# Nanobody mutations at the interface with a PqqD family protein

Target, a bacterial PqqD family protein: MFGKKSSNINYLELTPLTAKEFTYENGFVTILIPKFKNALFKSMIPKKKSPYIKIKLDELGSGVWIAIDGIKKVENIVTELSEQFGEKIHPAEERIIKYLTELYGHKFIGFKELQKA

Starting nanobody, numbered sequentially along the chain: EVQLVESGGGLVQPGGSLRLSCAASDYFVIILWMGWYRQAPGKGREFVAAITGDDDINYADSVKGRFTISRDNSKNTVYLQMNSLRAEDTAVYYCAALVLTKDRKIYWGQGTQVTVSS

The two are predicted to dock like this:
Amino acid sequence: MFGKKSSNINYLELTPLTAKEFTYENGFVTILIPKFKNALFKSMIPKKKSPYIKIKLDELGSGVWIAIDGIKKVENIVTELSEQFGEKIHPAEERIIKYLTELYGHKFIGFKELQKA
Amino acid sequence: EVQLVESGGGLVQPGGSLRLSCAASDYFVIILWMGWYRQAPGKGREFVAAITGDDDINYADSVKGRFTISRDNSKNTVYLQMNSLRAEDTAVYYCAALVLTKDRKIYWGQGTQVTVSS
């Protein structure tokens, strides 16, 4: 028995929460990443003086990010964004789950149910 | 998979203008920067302009003051306004994007031809 715990996770029942500072302006989220904590991002940054790497999300990605409040489950976020964006976000469930999984992998978000007690 | 689609190339007289656009094929793509490179016949690909997620802009010296890069905040689209075009601007223009994926990869468009000729 290897130590794999990658059995089927129902992402719809998970509760996401943001794990990075961000700004929200004119409908767009910008994620703020401290420059000294991630060597991967450090090599990609211009010589500007900001203490942060800034990652601007697109319209739909910003909508998903803003819906994250540490209270709503993913399935509720899917419903809300489907109502808000209609056909533009279709197929909403698949796309939102994929996006949240990518954000989680980059440590931009967490899930309450997956945190150590 | 991210696909970049360029448009706006064509034939123009010296002194004329063209506007190139490049759109990512899908939403939910985390783009660290987008920009333009060009390749003239018999030459290597050269940097033209780029814009980052925090709206830092860089231009090659050869286009500074004539070309303007901008981004549409409502979608993953970047534009290159090319004014005062010269014969030496003739090239295939390629859109490029650094996408934050598992493999951190630069994606390239197929290119759009810009020809400046009288």
């Amino acid at each position: 028995m290897f130590g794999k715990k990658s059995s089927n996770i129902n992402y719809l029942e998970l509760t996401p929460l943001t794990a990075k500072e961000f700004t929200y302006e004119n409908g767009f989220v910008t994620i703020l990443i401290p420059k000294f904590k991630n060597a991967l991002f450090k090599s990609m940054i211009p010589k500007k003086k900001s203490p942060y790497i800034k990652i601007k999300l697109d319209e739909l990605g910003s909508g998903v990010w803003i819906a994250i409040d540490g209270i709503k489950k993913v399935e509720n976020i899917v419903t809300e964004l489907s109502e808000q964006f209609g056909e533009k976000i279709h197929p909403a469930e698949e796309r939102i789950i994929k996006y949240l999984t990518e954000l989680y992998g980059h440590k931009f978000i967490g899930f309450k149910e997956l945190q150590k007690a | 998979e991210v696909q970049l689609v360029e448009s706006g190339g064509g034939l123009v007289q010296p002194g004329g203008s063209l506007r190139l656009s490049c759109a990512a094929s899908d939403y939910f793509v985390i783009i660290l920067w987008m920009g333009w490179y060009r390749q003239a016949p018999g030459k290597g690909r050269e940097f033209v302009a780029a814009i980052t997620g925090d709206d830092d802009i860089n231009y090659a010296d050869s286009v500074k003051g004539r070309f303007t890069i901008s981004r549409d905040n409502s979608k993953n689209t970047v534009y290159l306004q090319m004014n005062s075009l010269r014969a030496e601007d003739t090239a295939v223009y390629y859109c490029a994007a650094l996408v934050l994926t598992k493999d951190r990869k630069i994606y390239w468009g197929q290119g759009t031809q810009v020809t400046v000729s009288s």

All structures and effects on binding described here came from computation rather than experiment.

## CDR1 and CDR3 at the target's helices

F28M replaced a CDR1 phenylalanine that lay against target Leu60, Gly61, Val64, Ile89, Arg95 and Tyr99, its backbone hydrogen-bonded to Asp58. Predicted binding was stronger, and the mutant became the parent for subsequent changes. Met28 kept the hydrogen bond and exchanged Gly61 and Val64 for Ile96, while binder Ile30 reached target Leu103. A flexible hydrophobic chain may fit between these helical residues more easily than a rigid ring.

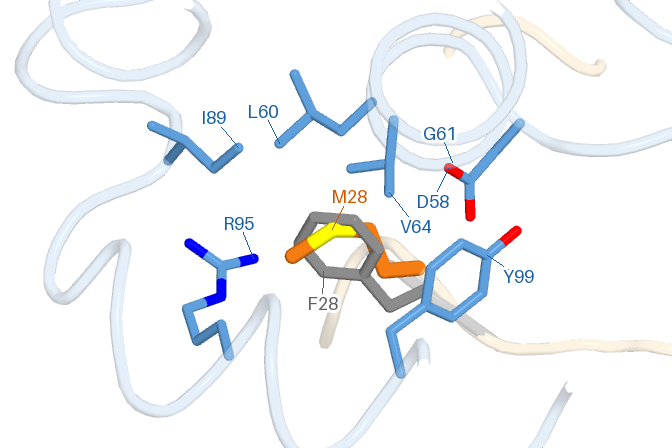
F28M with target Asp58, Leu60, Ile89, Arg95 and Tyr99, showing the old side chain in gray, the new one in orange and target residues in blue. Here and below, any dashes link polar atoms that lie close in one sampled model; the text counts only contacts that most of the models share.

In CDR3, L100T altered a leucine that rested on target His106 and Phe108. The mutant ranked far below the parent, and no reliable complex was predicted. Threonine, shorter and more polar, probably could not cover the two rings as leucine did.

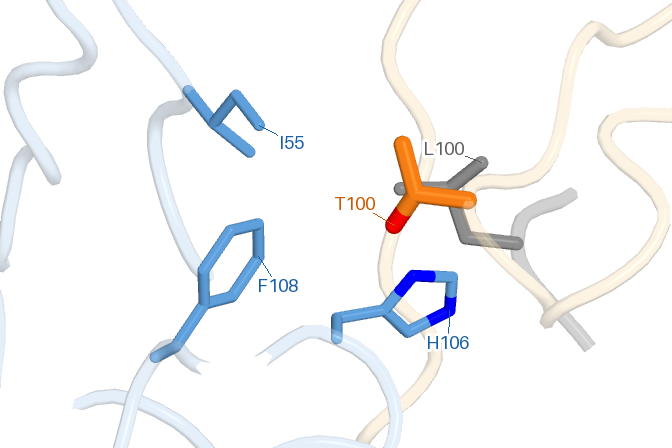
L100T with target Ile55, His106 and Phe108.

I30K put a lysine in CDR1 where isoleucine touched target Tyr99 and Leu103. This was expected to reduce affinity sharply. The binding mode became uncertain, plausibly because a charge is costly to bury against an aromatic and aliphatic surface.

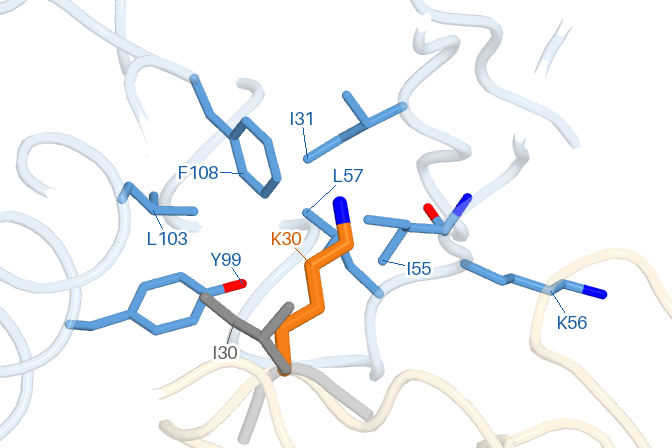
I30K, overlaid on the parent's pose, near target Leu57, Tyr99, Leu103 and Phe108.

## CDR2 and the target's lysines

D54E lengthened an acidic CDR2 side chain that contacted target Lys54. The mutant ranked higher and became the new parent. Glu54 lay against target Lys56 and formed a salt bridge with it, suggesting that the extra methylene gave the carboxylate useful reach.

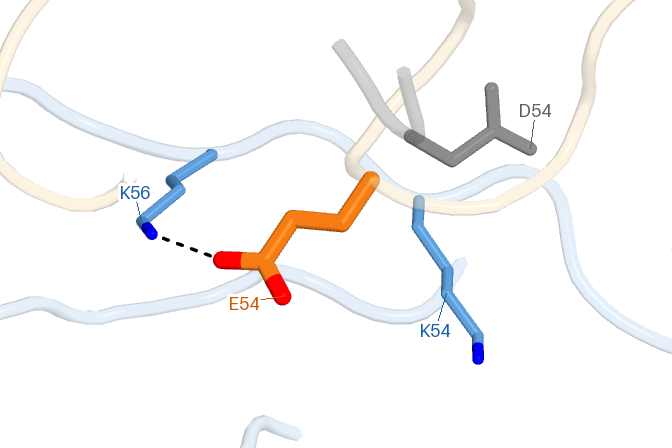
D54E with target Lys54 and Lys56.

The next mutant combined I31E, W33K and D55R. In the parent, Ile31 grazed target Ile55, Trp33 covered Met44 and Ile45, and Asp55 formed a salt bridge with Lys54. Predicted binding was much weaker, with no dependable placement of the nanobody. Charging two hydrophobic positions and setting arginine against lysine could each have been harmful, but their effects were not separated.

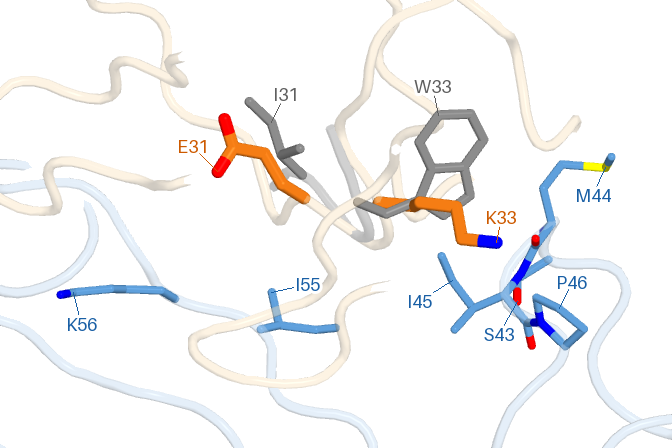
W33K and I31E, overlaid on the parent's pose, near target Met44, Ile45 and Ile55.

D56S removed a CDR2 carboxylate that only brushed target Lys35 and Lys47. It was expected to reduce affinity. Ser56 made no lasting contact, although framework Asn73 gained one with target Lys56. The aspartate may have contributed a longer-range attraction to these lysines.

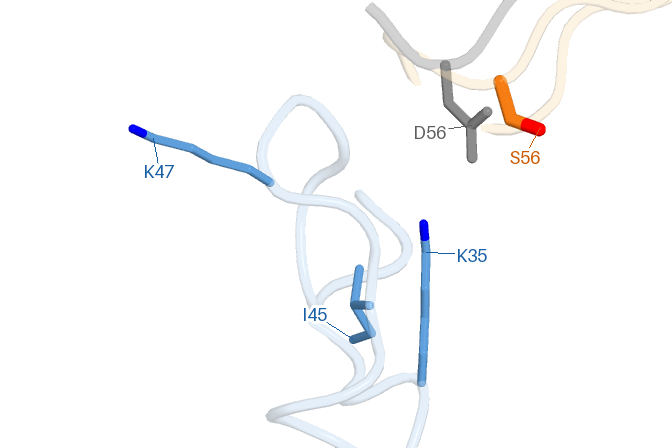
D56S with target Lys35, Ile45 and Lys47.

## Contacts across the three loops

I30L, N58K and R104P were introduced together. Ile30 had been touching target Tyr99, Glu102 and Leu103, while Asn58 touched Pro46 and Arg104 touched His106. Predicted binding was stronger, and all three mutations were carried forward.

Leu30 kept Tyr99 and Leu103 and reached Phe108 in place of Glu102, Lys58 had no stable partner, and Pro104 remained against His106. Binder Met28 lost target Ile96. In the framework, Asn73 and Asn76 gained contacts with target Lys56 and Asp58, respectively, and Ser74 formed a backbone-to-backbone hydrogen bond with Glu59. A better hydrophobic fit at position 30 was one possible explanation, though no mutation could be credited individually.

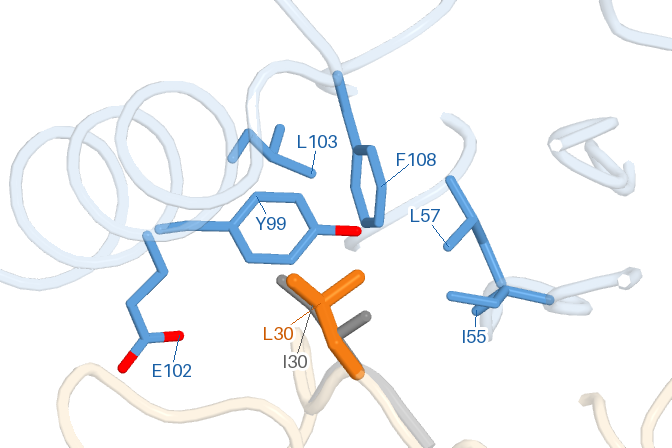
I30L with target Tyr99, Glu102, Leu103 and Phe108.

G53Q, L100K and P104Y changed a CDR2 glycine that skimmed target Lys54 and Lys56, along with two CDR3 residues that contacted His106. Leu100 also touched Phe108, and its backbone was hydrogen-bonded to His106. The combination ranked far lower and yielded no trustworthy complex. Loss of the leucine was a likely contributor, given the L100T result, but the two bulkier replacements may also have mattered.

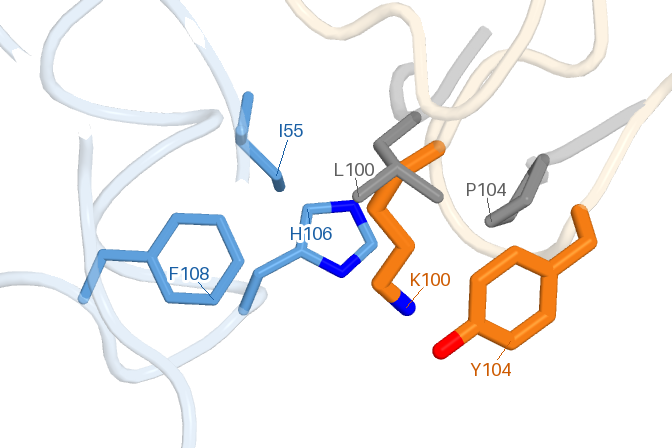
L100K and P104Y, overlaid on the parent's pose, near target Ile55, His106 and Phe108.

M28F, V29T and E54D restored two starting residues and added a hydroxyl in CDR1. The parent's Met28 contacted target Leu60, Ile89, Arg95 and Tyr99, and the backbones of both Met28 and Val29 bonded to Asp58. Glu54 now lay along target Ile53 and Lys54, hydrogen-bonded to the latter's backbone.

Predicted binding was weaker. Phe28 regained Gly61 and Val64, but Thr29 lost the hydrogen bond and only grazed Asp58, against which binder Asn76 no longer rested. Asp54 kept just its contact with Lys54. The decline was consistent with undoing two earlier gains, leaving the share of V29T unknown.

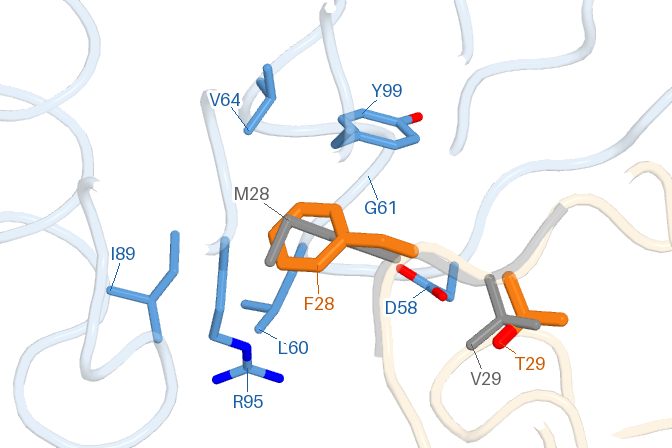
M28F and V29T with target Asp58, Leu60, Val64, Ile89, Arg95 and Tyr99.

D56Q replaced an aspartate that had no persistent target contact in this parent. The mutant ranked lower. Gln56 nevertheless reached target Lys48, and binder Leu32 and Ala50 gained contacts with Met44 and Ile45, respectively. These additions did not explain the result, but as with D56S, a negative charge had been lost near several target lysines.

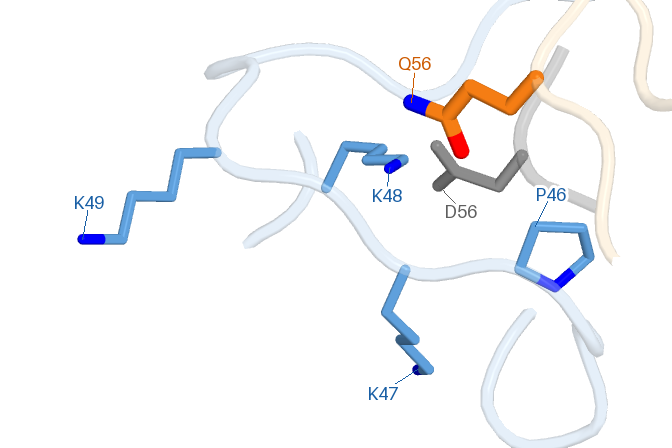
D56Q with target Pro46, Lys47, Lys48 and Lys49.

Y27F, I31R and L100P affected a tyrosine lying against target Asp58, Leu60 and Lys88, an isoleucine lightly touching Ile55, and the leucine on His106 and Phe108. Together they were expected to reduce affinity greatly, and the nanobody could not be placed with confidence. Proline lacks both leucine's reach and a backbone NH, so it may have disrupted the His106 contact, although the other mutations were not tested alone.

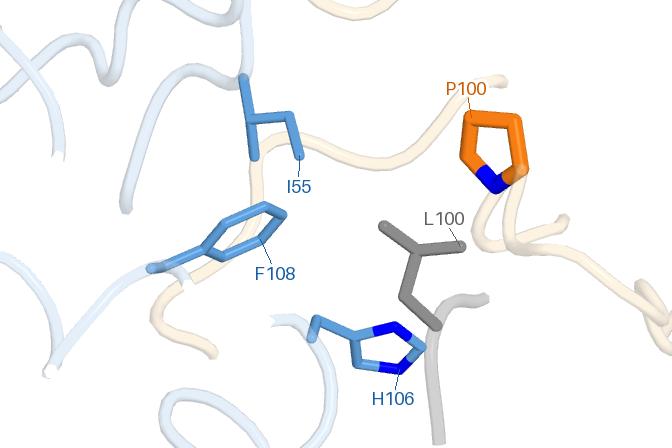
L100P, overlaid on the parent's pose, near target Ile55, His106 and Phe108.

## The surface from Asp58 to Phe108 and its margins

L30G removed the side chain that contacted target Tyr99, Leu103 and Phe108. Predicted binding was far weaker, and no well-defined complex emerged. Glycine presumably left this hydrophobic patch uncovered and may also have loosened CDR1.

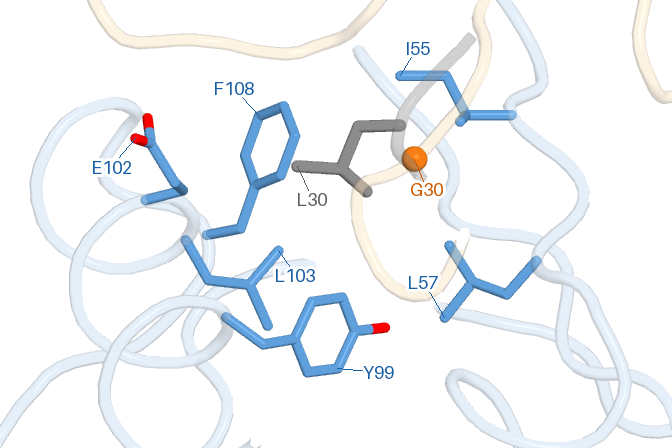
L30G with target Leu57, Tyr99, Leu103 and Phe108.

D26N, Y27D and G53Q were then combined. Asp26 had formed a salt bridge with target Arg95, Tyr27 had touched Asp58, Leu60 and Lys88, and Gly53 had lain just within reach of Lys54 and Lys56. This mutant ranked much lower.

Asp27 took over the Arg95 salt bridge and kept Leu60, Asn26 brushed Asp58, and Gln53 met Lys54 and Ile55. Binder Met28 gained target Gly61, and binder Trp33 and Thr52 gained Ile45. However, the hydrogen bonds from binder Val29 and Asn76 to Asp58, and from Ser74 to Glu59, all disappeared. The new contacts apparently could not compensate for those bonds and the tyrosine ring.

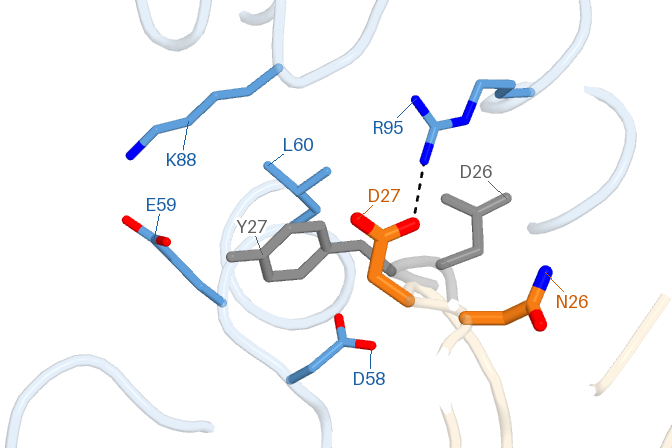
Y27D and D26N with target Asp58, Glu59, Leu60, Lys88 and Arg95.

L30I, D55Q and D56K altered the leucine on target Tyr99, Leu103 and Phe108, an aspartate now paired with target Lys56, and the neighboring aspartate without a fixed partner. A large reduction in affinity was expected. Ile30 retained only Tyr99, and neither new CDR2 residue engaged the target steadily. Binder Met28 gained Val64 and Ile96, but the Tyr27 contact with target Lys88, the Ser74 bond to Glu59 and the Asn76 packing against Asp58 were lost. Because earlier parents had tolerated Ile30, making CDR2 more positive beside a basic surface probably contributed.

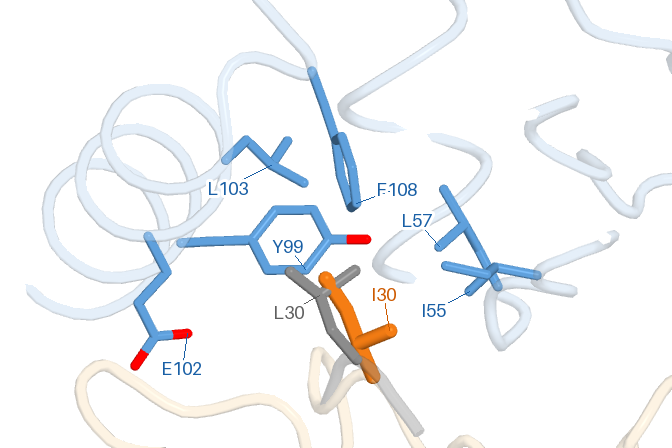
L30I with target Tyr99, Leu103 and Phe108.

M28Q substituted an amide for the methionine nestled among target Leu60, Ile89, Arg95 and Tyr99. The mutant fell far below the parent in rank, and its pose was unreliable. Glutamine resembles methionine in length and flexibility, so its polarity was the likely problem at a site that had also accepted phenylalanine.

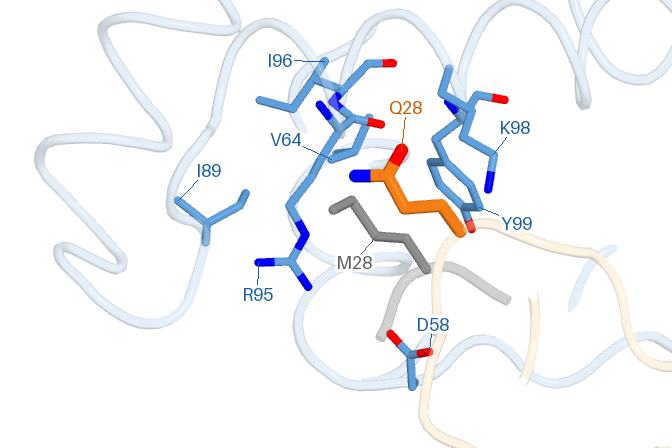
M28Q, overlaid on the parent's pose, near target Asp58, Ile89, Arg95 and Tyr99.

L100H placed an imidazole where leucine met target His106 and Phe108. Predicted binding was much weaker, without a credible bound arrangement. As with threonine, a more polar side chain of different shape seemed a poor substitute against these rings.

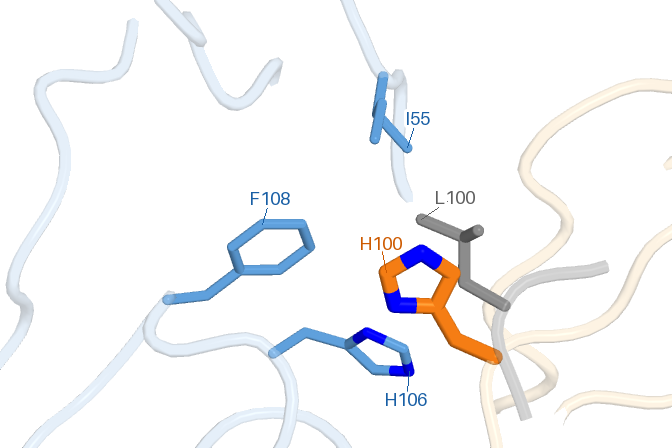
L100H with target Ile55, His106 and Phe108.

## The interface as a whole

The best design carried F28M, I30L, D54E, N58K and R104P. It ranked far above the starting nanobody, and its interface was predicted with confidence.

Final sequence: EVQLVESGGGLVQPGGSLRLSCAASDYMVLILWMGWYRQAPGKGREFVAAITGEDDIKYADSVKGRFTISRDNSKNTVYLQMNSLRAEDTAVYYCAALVLTKDPKIYWGQGTQVTVSS

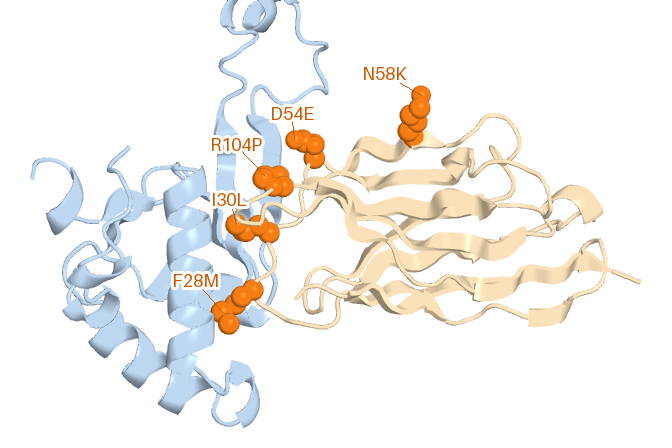
The final complex, with the target in pale blue, the nanobody in pale orange and side chains that differ from the start as orange spheres.

The predictions favored hydrophobic side chains at three binder positions: methionine at 28 against target Leu60, Ile89 and Tyr99; leucine or, in earlier parents, isoleucine at 30 against Tyr99 and Leu103; and leucine at 100 against His106 and Phe108. Every polar, charged or side-chain-free replacement tried at these positions ranked far lower.

They also favored an acidic CDR2 facing the target's lysines, with glutamate at 54 and aspartate at 56, even though the latter lacked a steady partner. Support for binder Asp55, Asp26 and Tyr27 came only from combined mutants. The best design also held target Asp58 through hydrogen bonds from Met28, Val29 and Asn76, and Glu59 through Ser74. On these predictions, a binder should preserve that network, keep polar groups out of the three hydrophobic positions, and avoid trading the negative charges of residues 54 to 56 for additional contacts.